# A minibinder against CutA

The target is the divalent-cation tolerance protein CutA from Methylococcaceae.

Target sequence: MQECVVLSTSPDPDTARNLARRLVELELAACVNVIPGIESHYRWNGALECESEHLLLIKTHESRLIALEREIRKMVPYETPEFLVLPMKGGSEDYLAWMRQGLGLEVGS

Starting binder sequence: GRLLLKIKVTGKLGDLKLKITSVKNMSEEEIEVMKKKAKEALKELAPDIPLNELATREVEYKGETYNIFIHKLSDDPDNLEYNIFIYRKR

A model of the two together, with the target as the first chain:
């Protein structure tokens, strides 16, 4: 029903690469963009922290979200992995069709 | 969580080498203790970690609780590989 972008992070390039490959192999994502070198600023136990991380943009569909989150929890070394769902308001027709094909969803004939 | 220590582990079963790749806010004493605890966790947990998946272990040191995450990156018996991440829980 709804195409989504899921935002998630990784503390290292090995995790990011392995996760991205695995999610596409399992048809849980049509595409994963990995953006190295982000800075994450946050408060932890009253102190401000800054970490260098990798940002993952996971192009997927709402029907995949439960399995997607489960797979991320298996592979990402965080106690509380980032999993933020952004519904797609729209996209170009051919790009969205390509996404559904990569997710194993029915493609209109 | 607050990431304190990253460790790369490589080698063969029975001859695994640990290399610290990142340290944040830890004394030499704390680093050596956490390396030892990471080695113990790896020995106990590694046999059961599926490729590309994690195992976790909670440990305590001087009243603080830490999480050790062990990520298995290779199951080639001649070239085993893991990443270990150590976080302070609180």
């Amino acid at each position: 029903m709804q195409e989504c972008v899921v935002l998630s992070t990784s503390p290292d390039p090995d995790t990011a690469r392995n996760l991205a490959r695995r999610l596409v192999e399992l048809e849980l994502a049509a595409c994963v963009n990995v953006i190295p070198g982000i800075e994450s600023h946050y408060r932890w136990n009253g102190a401000l922290e800054c970490e260098s991380e990798h940002l993952l943009l996971i192009k997927t569909h709402e029907s995949r979200l439960i399995a997607l989150e489960r797979e991320i929890r298996k592979m990402v070394p965080y106690e509380t992995p980032e999993f933020l769902v952004l519904p797609m308001k729209g996209g170009s027709e051919d790009y969205l069709a390509w996404m559904r094909q990569g997710l194993g969803l029915e493609v209109g004939s | 969580g607050r990431l304190l220590l990253k460790i790369k582990v490589t080698g063969k079963l029975g001859d695994l080498k640990l290399k610290i790749t990142s340290v944040k806010n830890m004394s030499e004493e704390e680093i050596e203790v956490m390396k030892k605890k990471a080695k113990e966790a790896l020995k106990e947990l590694a046999p059961d970690i599926p490729l590309n998946e994690l195992a976790t272990r909670e440990v305590e040191y001087k009243g603080e609780t830490y999480n050790i995450f062990i990520h298995k990156l290779s199951d080639d018996p001649d070239n085993l590989e893991y990443n270990i991440f150590i976080y302070r829980k609180r």

All structures and binding effects described here are computed, not measured.

## The binder's loops and third strand

The first mutant combines L73A and K89D. The binder's Leu73 rests against the target's Asp14, and its Lys89 forms a salt bridge with the target's Glu79. The predicted binding call is a loss, so the starting design remains the running best. The complex cannot be placed reliably. Aspartate would face a like charge and alanine would cover less surface, and either could be responsible.

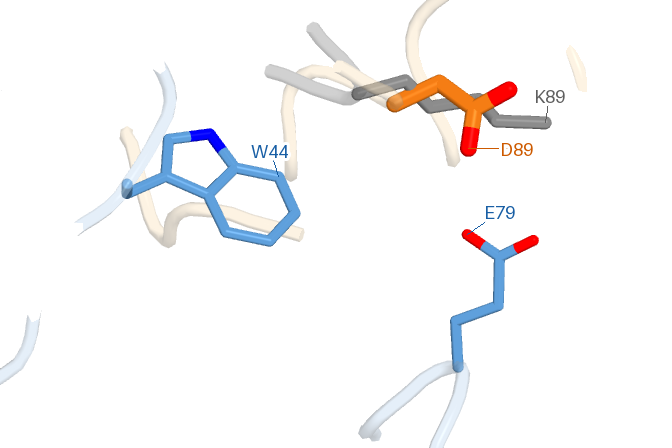
K89D near the target's Trp44 and Glu79, with the old side chain gray, the new one orange and target residues blue. These views use one predicted model apiece and draw its polar contacts as dashes; the text follows the consensus of the predictions, so the two can differ.

G1Y and L54F come next. Binder Gly1 grazes target Tyr42 and Trp44, while binder Leu54 lies against target Lys74, Met75, Val76 and Pro77, with a backbone-to-backbone hydrogen bond to Lys74. The prediction is a probable impairment. No dependable binding geometry emerges, perhaps because one of the added rings crowds the interface.

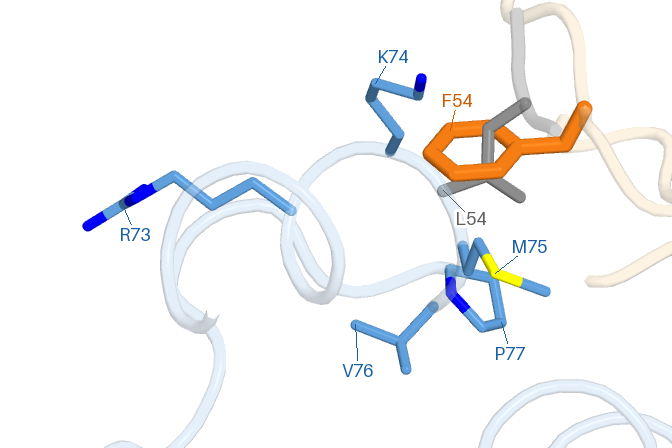
L54F beside target residues Arg73 through Pro77.

Another mutant pairs L13E, in a binder loop without lasting target contact, with L54I, at the leucine lining the target's Lys74 to Pro77. In their presence, predicted binding appears enhanced, and both enter the running best. Glu13 stays off the interface and Ile54 keeps leucine's contacts, so contacts do not explain the gain. Isoleucine's preference for strands may help, as may a more polar loop.

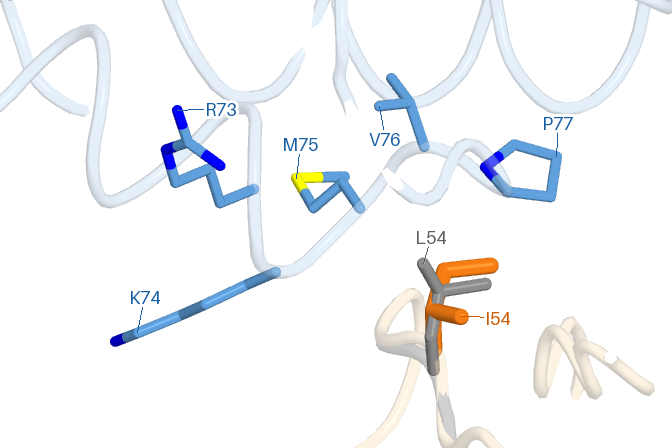
L54I beside target residues Arg73 through Pro77.

K24R and E53K alter two charged residues. Binder Lys24 pairs with target Glu49 and Glu51 and bonds to the Cys50 backbone; binder Glu53 touches target Lys74, near the like-charged Glu71. The computed call is a loss. Arg24 preserves lysine's contacts. Lys53 gains a salt bridge to Glu71 but approaches the target's positive Arg22, and binder Ile54 loses its packing against Lys74. These costs may outweigh the new bridge.

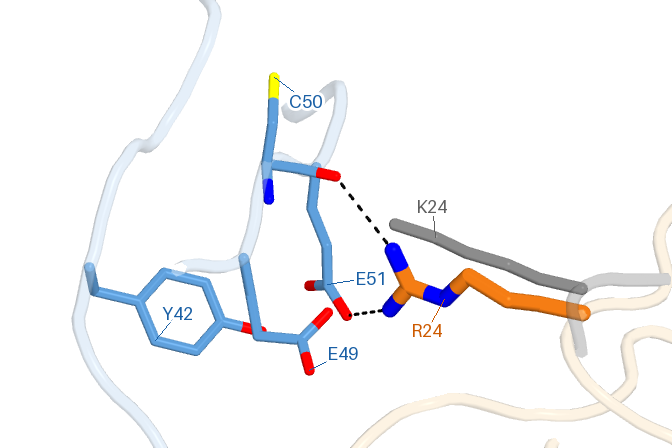
K24R with the target's Tyr42, Glu49, Cys50 and Glu51.

## The fourth strand and its surroundings

F69W and H71K change neighboring side chains. Binder Phe69 covers target Pro77, Tyr78 and Glu79, and binder His71 touches and hydrogen-bonds to target Thr15. The model indicates a probable impairment, and a large one. The binder's placement becomes uncertain. Tryptophan may be too broad for this surface, or lysine's charge may be poorly accommodated near Thr15.

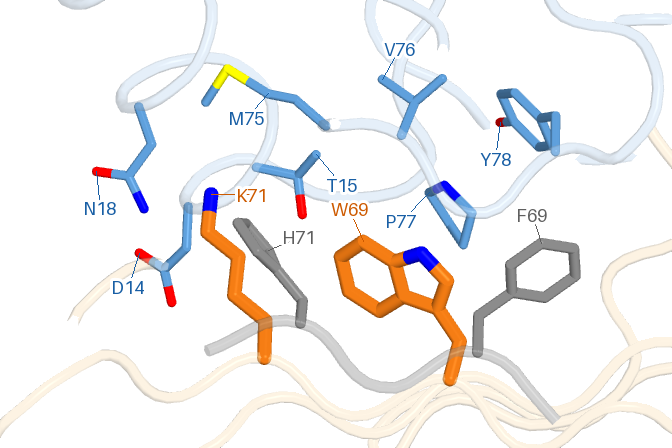
F69W and H71K among target residues including Thr15, Pro77 and Tyr78.

H71Q is tried with R88K, exchanging the binder's histidine at target Thr15 and its arginine against target Trp44. Modelled binding appears enhanced, and both replacements join the running best. Gln71 keeps the Thr15 hydrogen bond and adds one to the target's Met75 backbone, while Lys88 still meets Trp44. Target Arg22 gains a bond to the binder's Leu51 backbone and a salt bridge to its Glu53, although binder Ile54 leaves target Val76 and binder Asn83 releases target Asp12. Glutamine's flexible amide plausibly links the two target segments, but its share of the gain is not isolated.

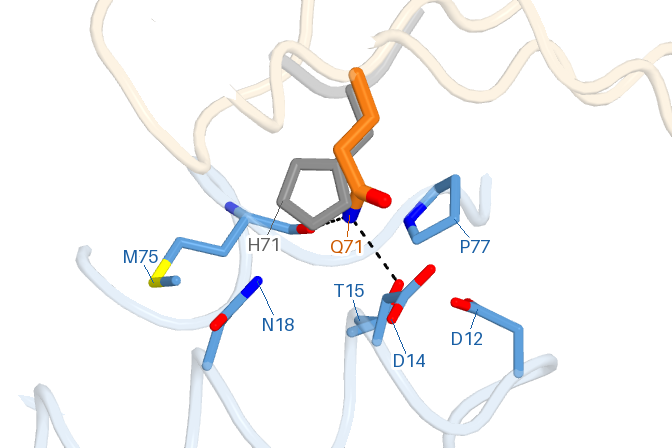
H71Q among target residues including Thr15, Asn18 and Met75.

L3A alone shortens a binder loop residue that only brushes target Glu51. The predicted call is a gain, and Ala3 is carried forward. Alanine makes no persistent contact, but the adjacent Arg2 trades its salt bridge with target Glu49 for a backbone hydrogen bond to that residue. Binder Tyr87 also loses its bond to the target's Pro77 backbone. Removing bulk may let the start of the chain settle more favorably.

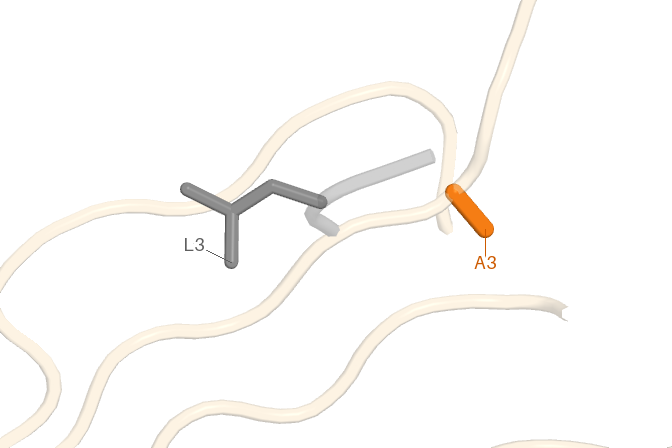
L3A, with the old binder laid onto the new pose and no target residue near enough to draw.

K35L and K72L replace lysines in the binder's helix and fourth strand, neither in sustained contact with the target. The forecast is a probable impairment. The leucines also stay clear, so any effect is presumably indirect. Binder Arg2 regains its salt bridge to target Glu49 and touches Glu51, but loses Trp44 and its backbone bond to Glu49. Binder Lys24 loses its bond to target Cys50.

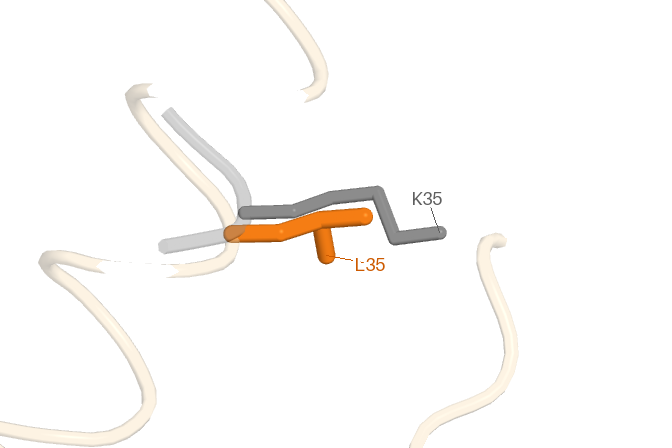
K35L, with no target residue close enough to be shown.

## Contacts around the target's Asn18 and Trp44

N52F and Y87F each remove a polar group. Binder Asn52 touches and hydrogen-bonds to target Asn18, and binder Tyr87 leans on target Tyr78. Predicted binding appears essentially unaffected, and the running best stands. Both phenylalanines keep the packing, though the Asn18 hydrogen bond disappears and binder Glu53 no longer lies against target Arg22. That bond and the tyrosine hydroxyl seem dispensable, unless opposing effects cancel.

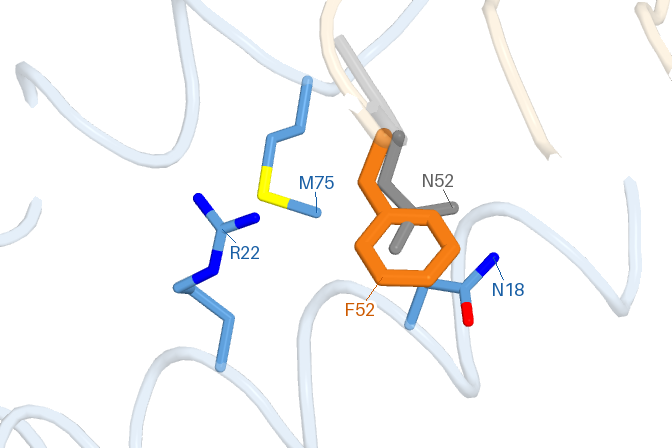
N52F near the target's Asn18, Arg22 and Met75.

R2H is combined with N83G. Binder Arg2 lies along target Trp44 and Glu49, bonding to the latter through its backbone, and binder Asn83 hydrogen-bonds to target Asp14. The computed call is a large loss. No trustworthy arrangement is found. Histidine has less reach than arginine, while glycine removes the amide and may loosen the fifth strand.

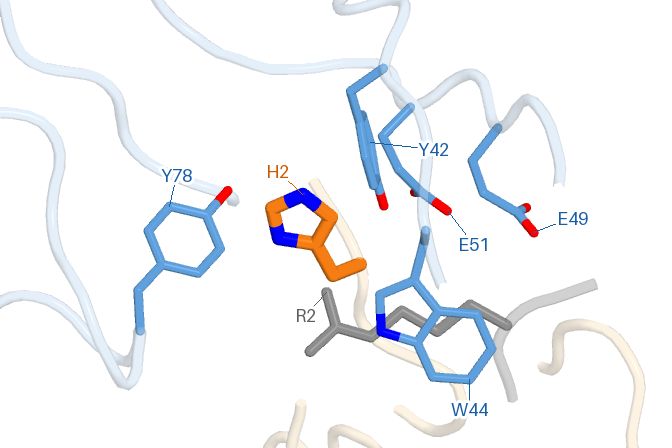
R2H laid onto the earlier design's pose, near target residues including Trp44 and Glu49.

R2H is then paired with F85Y, changing the arginine at target Trp44 and Glu49 and the binder ring that covers target Pro11, Asp12 and Pro77. The prediction is a probable impairment. Both new residues keep the old contacts and add hydrogen bonds, His2 to target Tyr42 and Tyr85 to target Asp12 and Thr15. However, binder Leu73 and Asn83 both lose target Asp14. The added bonds may not repay this disturbance or the cost of shedding water.

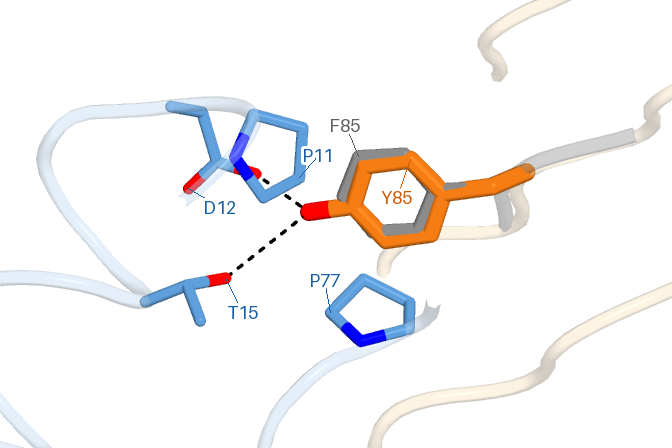
F85Y with the target's Pro11, Asp12, Thr15 and Pro77.

R2F alone tests the binder's arginine beside target Trp44 and Glu49. In its presence, modelled binding appears greatly diminished. Phe2 touches both residues but lacks the backbone bond to Glu49. A long, flexible, positive side chain probably suits this aromatic and acidic patch better than a rigid ring does, even without a steady salt bridge.

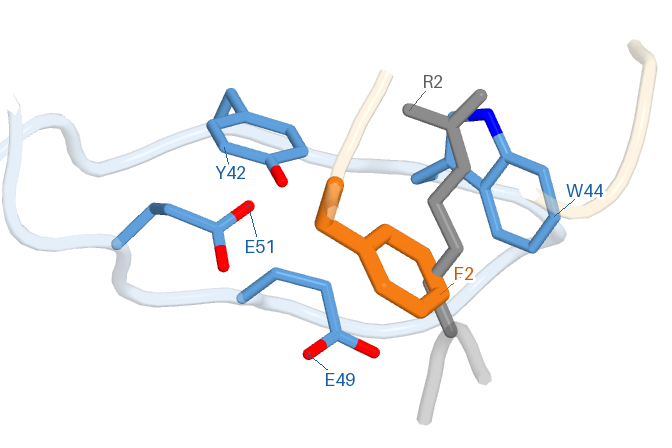
R2F, with the old binder laid onto the new pose, near the target's Tyr42, Trp44, Glu49 and Glu51.

## The strands along the target's Lys74 to Glu79

N52D and I54Y alter the binder's asparagine bonded to target Asn18 and its isoleucine against target Lys74, Met75 and Pro77. The predicted call is a loss. Asp52 retains the Asn18 contacts. Tyr54 keeps the backbone bond to Lys74, trades packing there for target Val76, and bonds to target Thr15, which binder Gln71 releases. Binder Phe69 also loses target Glu79. The large ring may displace its neighbors, though the added charge could contribute.

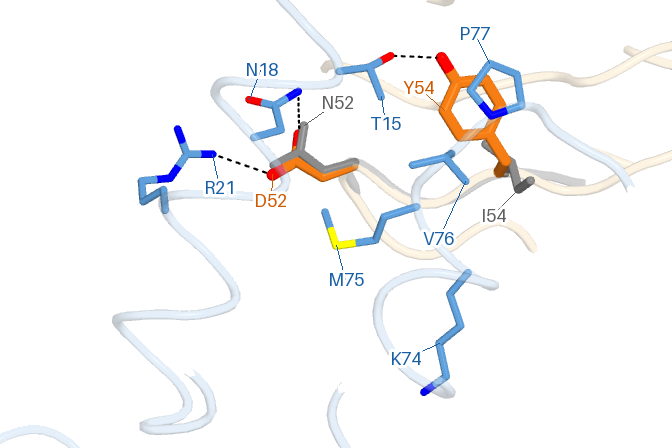
I54Y and N52D among target residues including Thr15, Asn18 and Lys74 through Pro77.

Y87V and K89N shorten the binder's ring against target Tyr78 and its lysine paired with target Glu79. The model points to a probable impairment, and a severe one. Val87 falls out of contact, and Asn89 merely skims target Trp44 and Glu79. The binder's Leu51 backbone also loses its bond to target Arg22. Giving up aromatic packing and charge pairing together likely accounts for the decline.

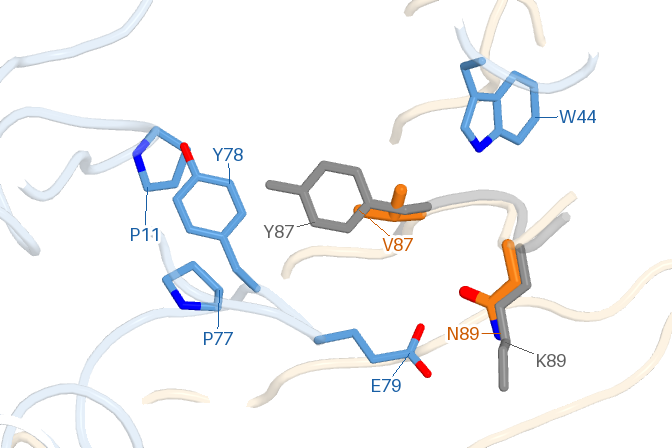
K89N and Y87V near target residues including Trp44, Tyr78 and Glu79.

E53Q comes with K88R. Binder Glu53 touches target Arg22 and Lys74, forming a salt bridge with Arg22, and binder Lys88 rests on target Trp44. Computed binding appears diminished. Gln53 keeps only Lys74, Arg88 scarcely meets Trp44, and the binder's Leu51 backbone loses Arg22. As with E53K, the result suggests that an acid suits position 53, although neither mutant tests this alone.

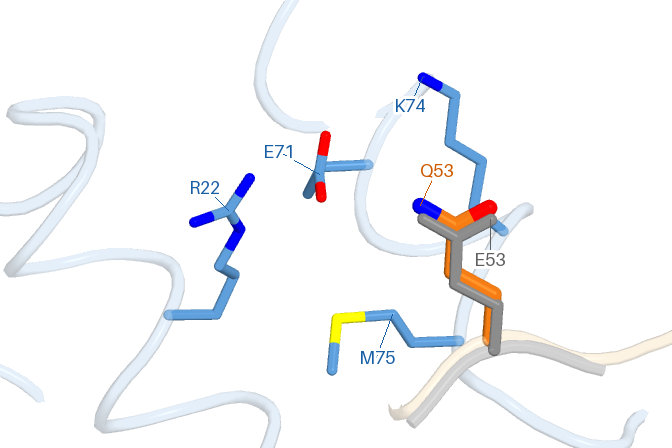
E53Q with the target's Arg22, Glu71, Lys74 and Met75.

R2N and F69W replace the binder's arginine at target Trp44 and Glu49 and its phenylalanine over target Pro77 to Glu79. The predicted call is a large loss. The model settles on no reliable complex. Asparagine lacks arginine's length and charge, and tryptophan may again be too bulky, but their effects cannot be separated.

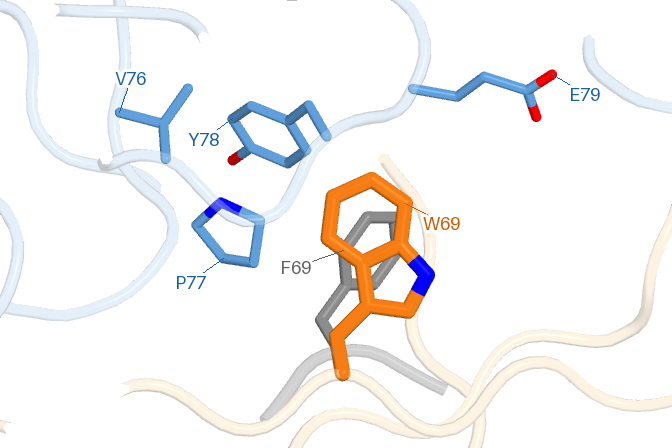
F69W beside target residues Val76 through Glu79.

R2H and I54Q change that same arginine and the binder's isoleucine against target Lys74, Met75 and Pro77. The forecast is a probable impairment, again large. His2 bonds to target Tyr42 but loses Trp44 and the backbone bond to Glu49. Gln54 bonds to the target's Arg73 backbone but leaves Pro77. Binder Lys88 and Lys89 also lose target Trp44 and Glu79, respectively. New polar contacts seem not to compensate for the lost packing and salt bridge.

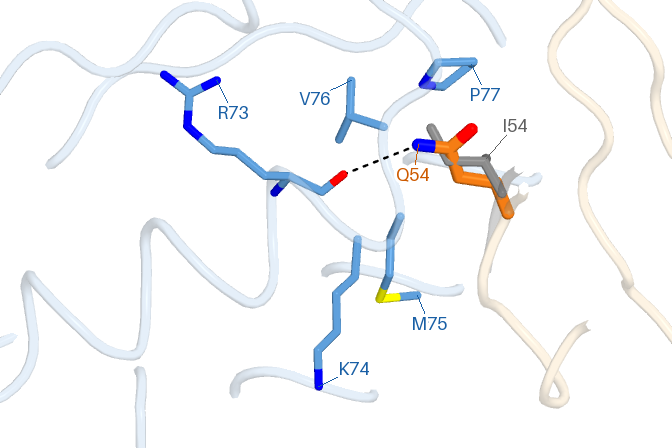
I54Q beside target residues Arg73 through Pro77.

## The interface as a whole

The best design carries L3A, L13E, L54I, H71Q and R88K. It is predicted to bind far better than the starting design, with a confidently modelled interface.

Final binder sequence: GRALLKIKVTGKEGDLKLKITSVKNMSEEEIEVMKKKAKEALKELAPDIPLNEIATREVEYKGETYNIFIQKLSDDPDNLEYNIFIYKKR

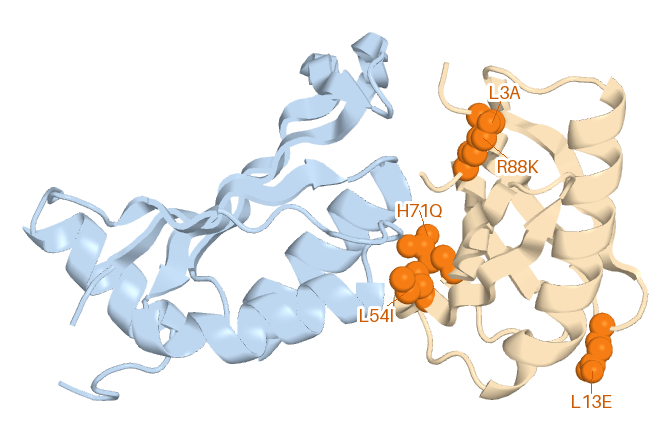
The final complex, with the target pale blue, the binder pale orange and side chains that differ from the start as orange spheres.

The predictions favor a binder that covers the target's Lys74 to Glu79 stretch with well-fitted nonpolar groups: isoleucine at binder position 54, backbone-bonded to Lys74, phenylalanine at 69 and 85, and an aromatic ring at 87. Around these, they favor binder Gln71 linking target Thr15 and Met75, binder Glu53 facing target Arg22, and binder Lys89 facing target Glu79. Binder Lys8, Leu73 and Asn83 hold target Asp14. At the target's Trp44 and Glu49 to Glu51, the preferred binder residues are Arg2, Lys24 and Lys88, with a small side chain at position 3.

The predictions disfavor phenylalanine at binder position 2. Less certainly, because these replacements come in pairs, they disfavor other substitutes for Arg2, rings or glutamine at 54, tryptophan at 69, and removing the charges at 53 and 89. Extra hydrogen bonds bring no predicted benefit in the mutants where they come at the expense of existing packing.